# Shaping a nanobody against a Nocardia SMI1/KNR4 family protein

A tryptophan on a β-strand is the landmark of this site on an SMI1/KNR4 family protein from Nocardia. Arginines and aspartates occupy neighbouring strands, and loops bearing acidic residues lie alongside.

The target sequence, possibly a single domain of the protein, was: MSRESADARQDELFRLIWDAMVEAAPPDWLRLDLMYMSVGDATELTLWGAWHEPELRSLDVPEPVELALQELRSTMYKPGEGTWFAARFYLTAPRQEFVIFDFDNDPAFENPIDPSEWRRDIALYPRDPQFVQKWLRELLT

The starting binder was a 113-residue nanobody: QVQLQESGGGLVQPGGSLRLSCAASGTRFRYFYMGWYRQAPGKERELVASIFGFDFQYYAESVEGRFTISRDNVKNTLYLQMNSLKPEDTAMYYCRDYKRDSWGQGTQVTVSS

In silico complex, binder last:
């Protein structure tokens, strides 16, 4: 896939994710917060919303969203530099869109994952030694 | 399983301040989906303040401008700074973790002259 086609596909994936978050939420939300972490075959994915009458509610994440996140993660891989371990998509009413990708920090899975998942992930998305942070190097040994 | 332990309550005069803490154990918190609730005798438990994700905060109208919710990710601790306390703030205060539907055992705040 060319760089132009990859950029266009990434934009399509972003739009799919944003639109799905809005569609999953009951009306009048103040903030929607989607968190995704992926290492090897291990994932954590949540969608939360906040409303004026003031409930924090977990929302079901439509299956196409996780597939889009998986694809996005692979398209953002840079050979020798890796890909991100965590992504946060959040919307502030009426629809201010923000995304953060974390390439460098421990995603801090709530449920501890087997160290073999880290080794599997690095085999799929290799990093040169200079892109392997101390915390990650310690997990791999 | 997450365990929540509140502290910092006590007896204070009107206009005073208290800082409540809710220490969480049993899991790692990167983002907080938590809130403070209170219940006065004979009344229903009501939401006081909540923190959502990294930076979003909500306050009940009755406490806005006087109370501040915050967190410390290193200590896995939620805080409620309560200033300009009034007798109507007298209640048992509870922290709640929405993600695991867990509650602390509460800490008493009494505002009395």
């Amino acid at each position: 896939m060319s760089r132009e086609s990859a950029d266009a596909r990434q934009d399509e994936l972003f739009r799919l994710i944003w639109d799905a978050m809005v569609e999953a939420a009951p009306p009048d939300w103040l903030r929607l917060d989607l968190m995704y972490m992926s290492v090897g075959d291990a994932t954590e994915l949540t969608l939360w919303g906040a409303w004026h009458e003031p409930e924090l509610r977990s929302l079901d994440v439509p299956e196409p969203v996780e597939l889009a996140l998986q694809e996005l993660r692979s398209t953002m891989y840079k050979p020798g530099e890796g890909t991100w371990f965590a992504a946060r998509f959040y919307l502030t009413a009426p629809r201010q869109e923000f995304v953060i990708f974390d390439f460098d920090n421990d995603p801090a899975f709530e449920n501890p994952i087997d160290p073999s998942e880290w080794r599997r992930d690095i085999a799929l998305y290799p990093r040169d030694p200079q892109f392997v942070q101390k915390w990650l190097r310690e997990l791999l040994t | 399983q997450v365990q929540l332990q509140e502290s910092g309550g006590g007896l204070v005069q009107p206009g005073g301040s208290l800082r409540l803490s809710c220490a969480a154990s049993g899991t790692r918190f990167r983002y907080f989906y938590m809130g403070w609730y209170r219940q006065a005798p004979g009344k229903e438990r009501e939401l006081v303040a909540s923190i959502f994700g990294f930076d979003f905060q909500y306050y009940a109208e009755s406490v806005e401008g006087r109370f501040t919710i915050s967190r410390d990710n290193v200590k896995n601790t939620l805080y409620l700074q309560m200033n300009s306390l009034k007798p109507e703030d007298t209640a048992m205060y509870y922290c709640r973790d929405y993600k695991r539907d867990s509650w602390g055992q509460g800490t008493q705040v009494t505002v009395s002259s």

All structures and binding outcomes here were computed, and none was measured. Residues are numbered sequentially along each chain, without an antibody numbering scheme. A script chose the mutations, and each trial was made from and compared with the best design so far, called the working design.

## CDR2 and the strand surface

The first trial, D55N, altered a CDR2 aspartate that formed salt bridges with the target's Arg31 and Arg88. With this mutation, the complex was predicted to form less readily. Asn55 only grazed Arg31. Since asparagine is similar in size but neutral, the missing charge was the likely cause.

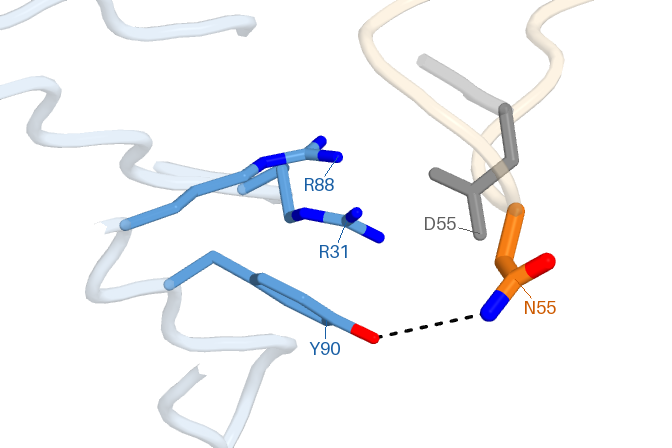
D55N near Arg31, Arg88 and Tyr90, with the old side chain in gray, the new one in orange and target residues in blue. Only one of the repeated predictions is pictured each time, with dashes for its possible hydrogen bonds; the text counts only contacts that most of the models share.

F52Y added a hydroxyl to a CDR2 ring that lay against the target's Arg31, Asp33, Trp48, Gly49, Ala50 and Leu56. The predicted consequence was weakened binding. The variant could not be placed reliably, so it is only a conjecture that this enclosed spot lacked room for the hydroxyl.

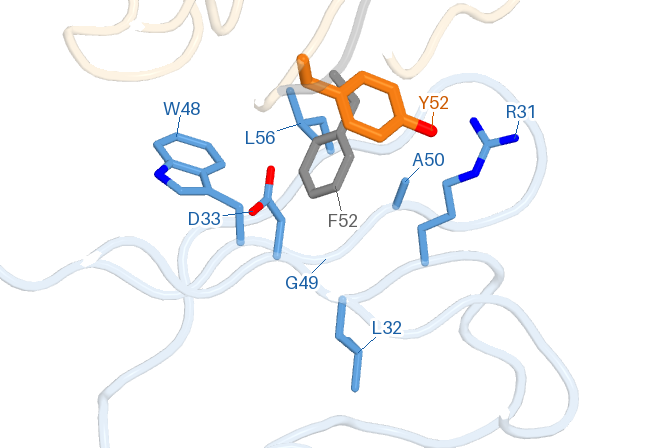
F52Y among target residues including Arg31, Asp33, Trp48 and Leu56.

## The loops around Trp48

R30G+Y98F changed a CDR1 arginine paired with the target's Asp102 and a CDR3 tyrosine resting on its Trp48 and Leu56. Of the working design and this variant, neither was the better predicted binder. Phe98 kept the tyrosine's contacts, while Gly30 gave up the salt bridge. Neither that bridge nor the hydroxyl seemed essential, although opposing effects could have cancelled.

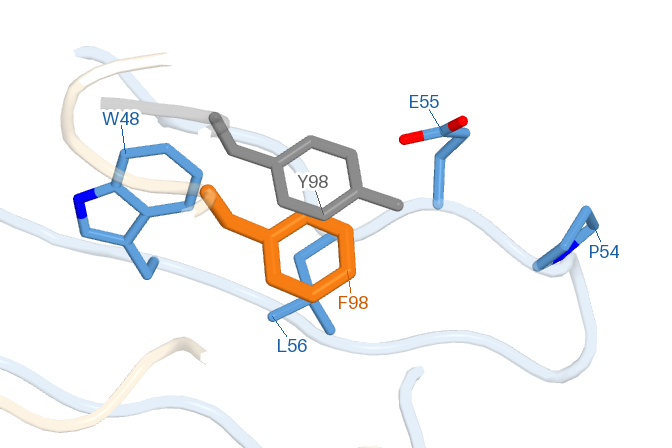
Y98F beside the target's Trp48, Pro54, Glu55 and Leu56.

The change in F56N fell on a CDR2 phenylalanine that covered the target's Leu30, Arg31 and Ala50. Its modelled effect was a far looser hold. No dependable pose emerged, but a small amide would plausibly cover this largely nonpolar patch poorly.

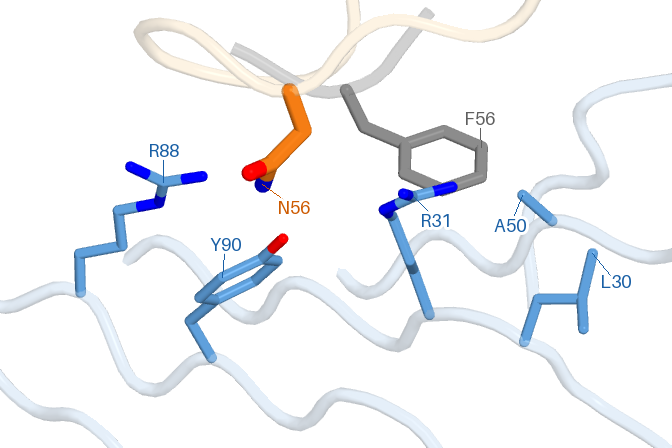
F56N with the target's Leu30, Arg31, Ala50, Arg88 and Tyr90.

Y58R replaced a CDR2 tyrosine that touched the target's Pro54 and hydrogen-bonded to its His52 backbone. In the model, binding moved neither up nor down appreciably. Arg58 kept these contacts and also reached Leu30 and the Trp51 backbone. Elsewhere, the binder's Asp55 lost its bridge to Arg88 and its Lys99 let go of Trp48 and Glu110, perhaps offsetting the gains.

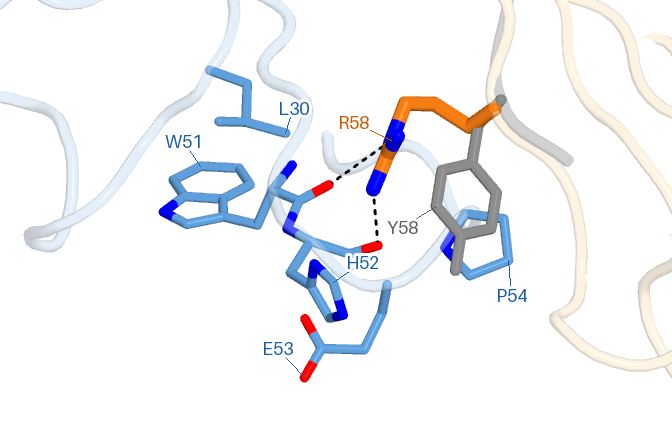
Y58R beside the target's Leu30, Trp51, His52 and Pro54.

Y31F removed the hydroxyl from a CDR1 tyrosine lying against the target's Met35 and Arg88. Following the mutation, the computed complex was about equally stable. Phe31 made no lasting contact and the binder's Asp55 again lost Arg88, suggesting that these interactions contributed little. The starting sequence remained the working design.

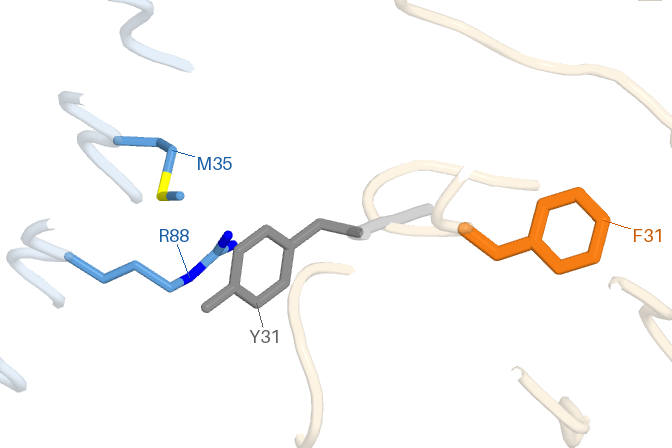
Y31F near the target's Met35 and Arg88.

## Glu110 and the arginine pair

R100H altered a CDR3 arginine that formed a salt bridge with the target's Glu110. The complex was predicted to form more readily, and the mutation was carried forward. His100 made a hydrogen bond to the same glutamate. The contacts did not explain the gain, though a shorter side chain may cost less to immobilise.

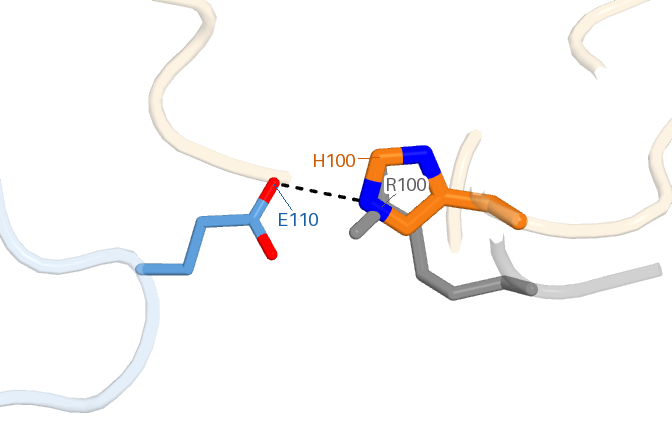
R100H beside the target's Glu110.

F56E put an acid in place of the ring covering the target's Leu30, Arg31 and Ala50. Weakened binding was the computed consequence. Glu56 bridged to Arg88 and hydrogen-bonded to Tyr90, but it left Leu30 and Ala50, and the binder's Asp55 lost its bridge to Arg31. The new polar contacts apparently could not repay these losses.

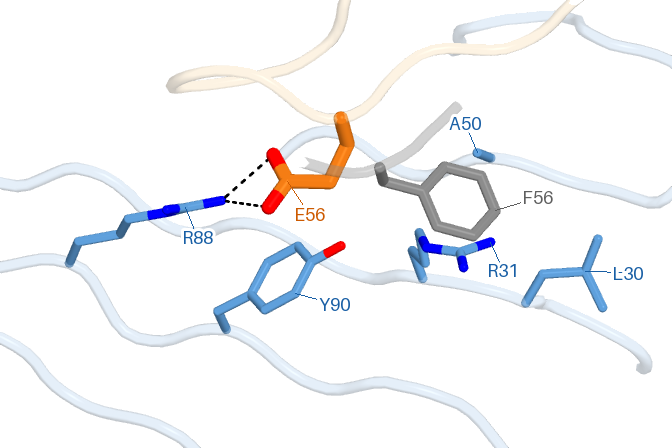
F56E with the target's Leu30, Arg31, Ala50, Arg88 and Tyr90.

F52L+F54E changed two CDR2 phenylalanines, the first beside the target's Trp48 and the second against its Arg88. The variant was the better predicted binder of the two and became the working design. Leu52 retained Arg31, Asp33, Trp48 and Leu56, while Glu54 formed a salt bridge with Arg88. An acid is a natural partner for that arginine, but this trial could not divide the credit.

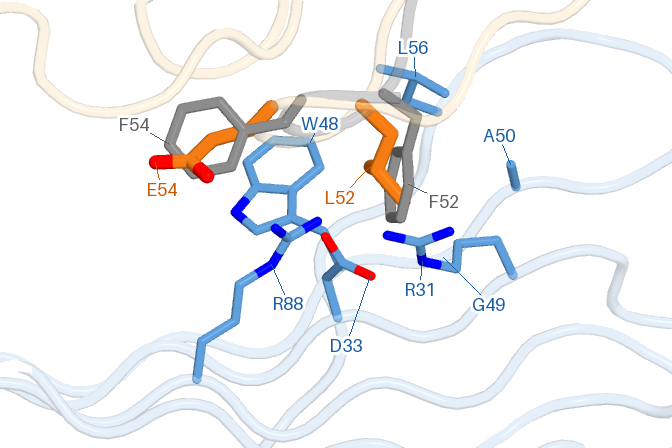
F52L+F54E among target residues including Asp33, Trp48, Leu56 and Arg88.

R30K+G53Y altered the CDR1 arginine, then bound to the target's Asp102 and Asp106 backbone, and a CDR2 glycine that just brushed its Asp33 and Arg88. The modelled hold was looser. Lys30 touched only Ala108, and Tyr53 pressed against Asp33, Met35 and Arg88. The binder lost the salt bridges from its Glu54 to Arg88 and its Arg96 to Glu55. Crowding by the tyrosine was a plausible cause, although neither mutation was tried alone.

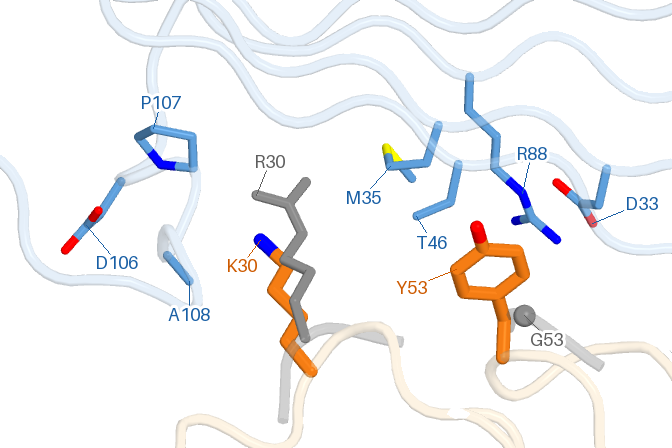
R30K+G53Y with target residues including Asp33, Met35, Arg88, Asp106 and Ala108.

## The hydrophobic centre

Y98W enlarged the CDR3 ring that now rested on the target's Trp48, Glu55 and Leu56. Modelled binding moved upward, and the mutation joined the working design. Trp98 kept the same partners, and the binder's framework Tyr37 gained a hydrogen bond to Glu55. The broader indole probably covered this surface more fully than tyrosine or phenylalanine could.

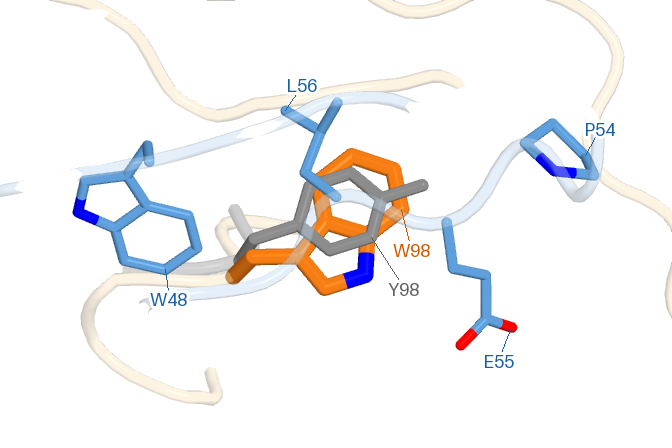
Y98W beside the target's Trp48, Pro54, Glu55 and Leu56.

L52F+F56E exchanged the leucine touching the target's Asp33, Trp48, Gly49 and Leu56, together with the ring over its Leu30, Arg31 and Ala50. The resulting complex was predicted to be far less stable. Phe52 spread more widely, but Glu56 touched only Arg31 and Tyr90, and the binder's Asp55 lost its salt bridges. Lost nonpolar cover and disturbed charge pairing may both have contributed.

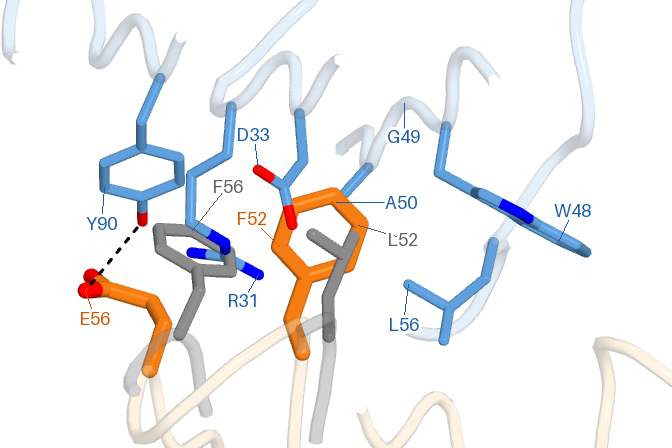
L52F+F56E among target residues including Arg31, Trp48, Ala50 and Tyr90.

M34A+Y58F changed a CDR1 methionine in marginal contact with the target's Leu56 and the tyrosine against its Pro54. The complex was expected to form less readily. Ala34 remained marginal, while Phe58 added contacts with Leu30, His52 and Glu53, so the interface offered no clear explanation. Position 34 usually points into a nanobody's core, where alanine could leave a cavity.

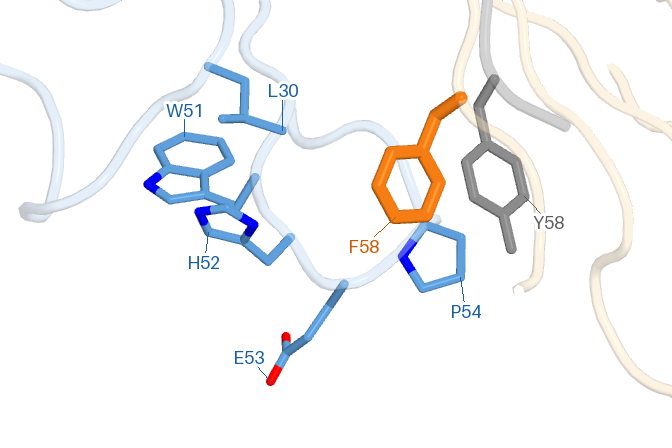
Y58F beside the target's Leu30, His52, Glu53 and Pro54.

L52F+Y58F put phenylalanine in place of both the leucine beside the target's Trp48 and the tyrosine on its Pro54. The predicted consequence was greatly weakened binding. Phe52 added Arg31 and Ala50 to its partners, and Phe58 added Leu30 and Ala50. The contacts did not account for the loss, unless the rings competed for space near Ala50.

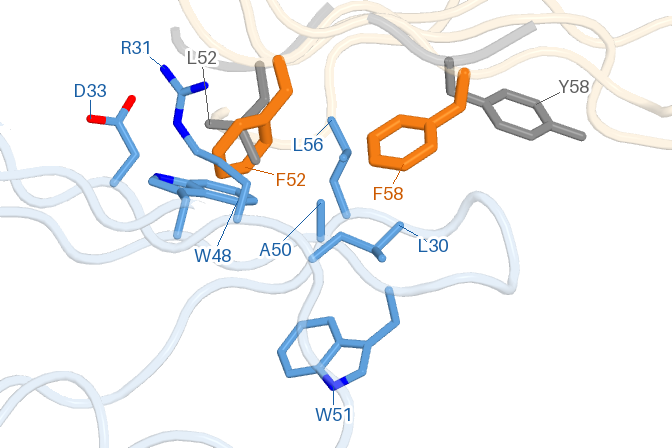
L52F+Y58F among target residues including Leu30, Trp48, Ala50 and Leu56.

L52F was then tried alone, replacing the leucine against the target's Asp33, Trp48, Gly49 and Leu56. Of the two, the working design was the better predicted binder. Phe52 again reached Arg31 and Ala50, but the binder's Asp55 lost its bridge to Arg88. Leucine therefore seemed to fit better in this background, perhaps because a rigid ring displaced its neighbours. The larger loss with L52F+Y58F suggested that Y58F had added a cost.

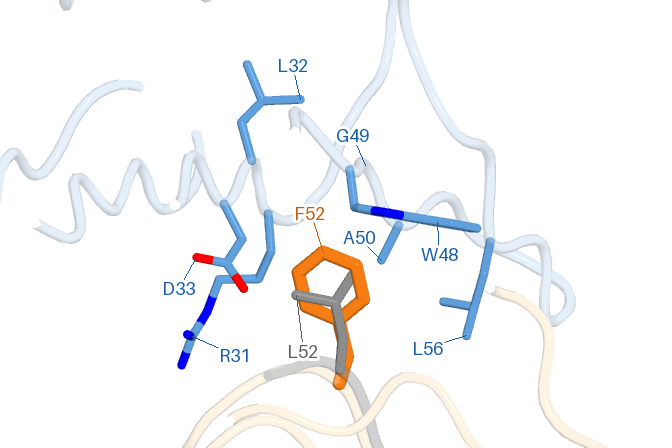
L52F among target residues including Arg31, Asp33, Trp48 and Ala50.

F56E was also applied alone to this working design, again removing the ring from the target's Leu30, Arg31 and Ala50. The computed hold was far looser. Glu56 formed a salt bridge with Arg31 but abandoned Leu30 and Ala50. As with asparagine, a polar side chain appeared unable to replace the nonpolar cover.

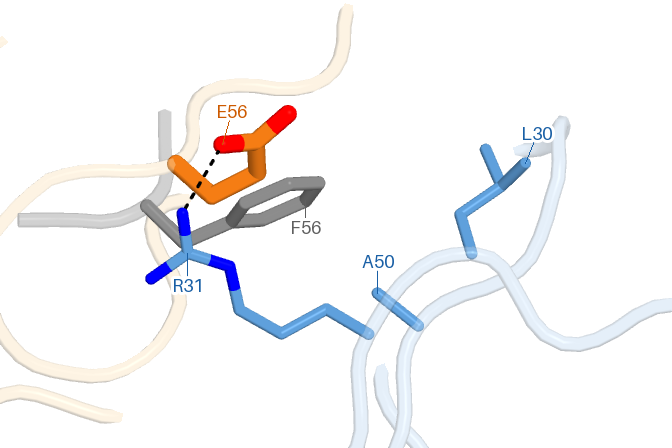
F56E beside the target's Leu30, Arg31 and Ala50.

## The Asp106 loop

R28H+R96L replaced a CDR1 arginine that bridged to the target's Asp106 and touched its Ala108, along with a CDR3 arginine that by then had no persistent contact. In the model, binding moved sharply downward. His28 lay against Ala108 and Phe109 and hydrogen-bonded to the Phe109 backbone, but lost Asp106, while Leu96 made no lasting contact. Removing two positive charges may have reduced attraction to the acidic loops, though neither mutation was isolated.

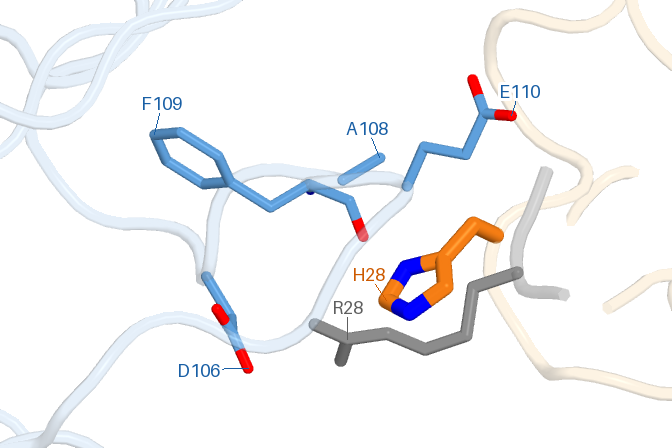
R28H beside the target's Asp106, Ala108, Phe109 and Glu110.

## The interface as a whole

The best design carried F52L+F54E+Y98W+R100H and was predicted to bind far better than the starting nanobody, with moderate confidence in the modelled interface.

Its sequence was: QVQLQESGGGLVQPGGSLRLSCAASGTRFRYFYMGWYRQAPGKERELVASILGEDFQYYAESVEGRFTISRDNVKNTLYLQMNSLKPEDTAMYYCRDWKHDSWGQGTQVTVSS

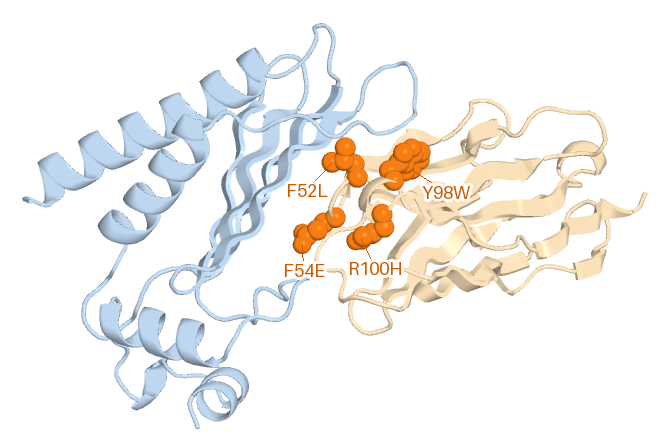
The final complex, with the target in pale blue, the binder in pale orange and side chains that differ from the start as orange spheres.

The predictions favored a hydrophobic centre bordered by matched charges. On the binder, this meant leucine at 52 and tryptophan at 98 against the target's Trp48 and Leu56, and phenylalanine at 56 over its Leu30 and Ala50. The target's Arg31 and Arg88 were best met by Asp55 and, less certainly because it was never tested alone, Glu54. Histidine was preferred to arginine at 100, facing Glu110. Binder positions 31 and 58 tolerated phenylalanine and arginine, respectively, in the starting design.

The predictions argued against polar residues at binder position 56, aromatic rings at 52 and asparagine at 55. Evidence from paired mutations also counselled caution over bulk at 53, alanine at 34, phenylalanine at 58 and removing Arg28 and Arg96 together. Additional contacts alone did not reliably improve predicted binding.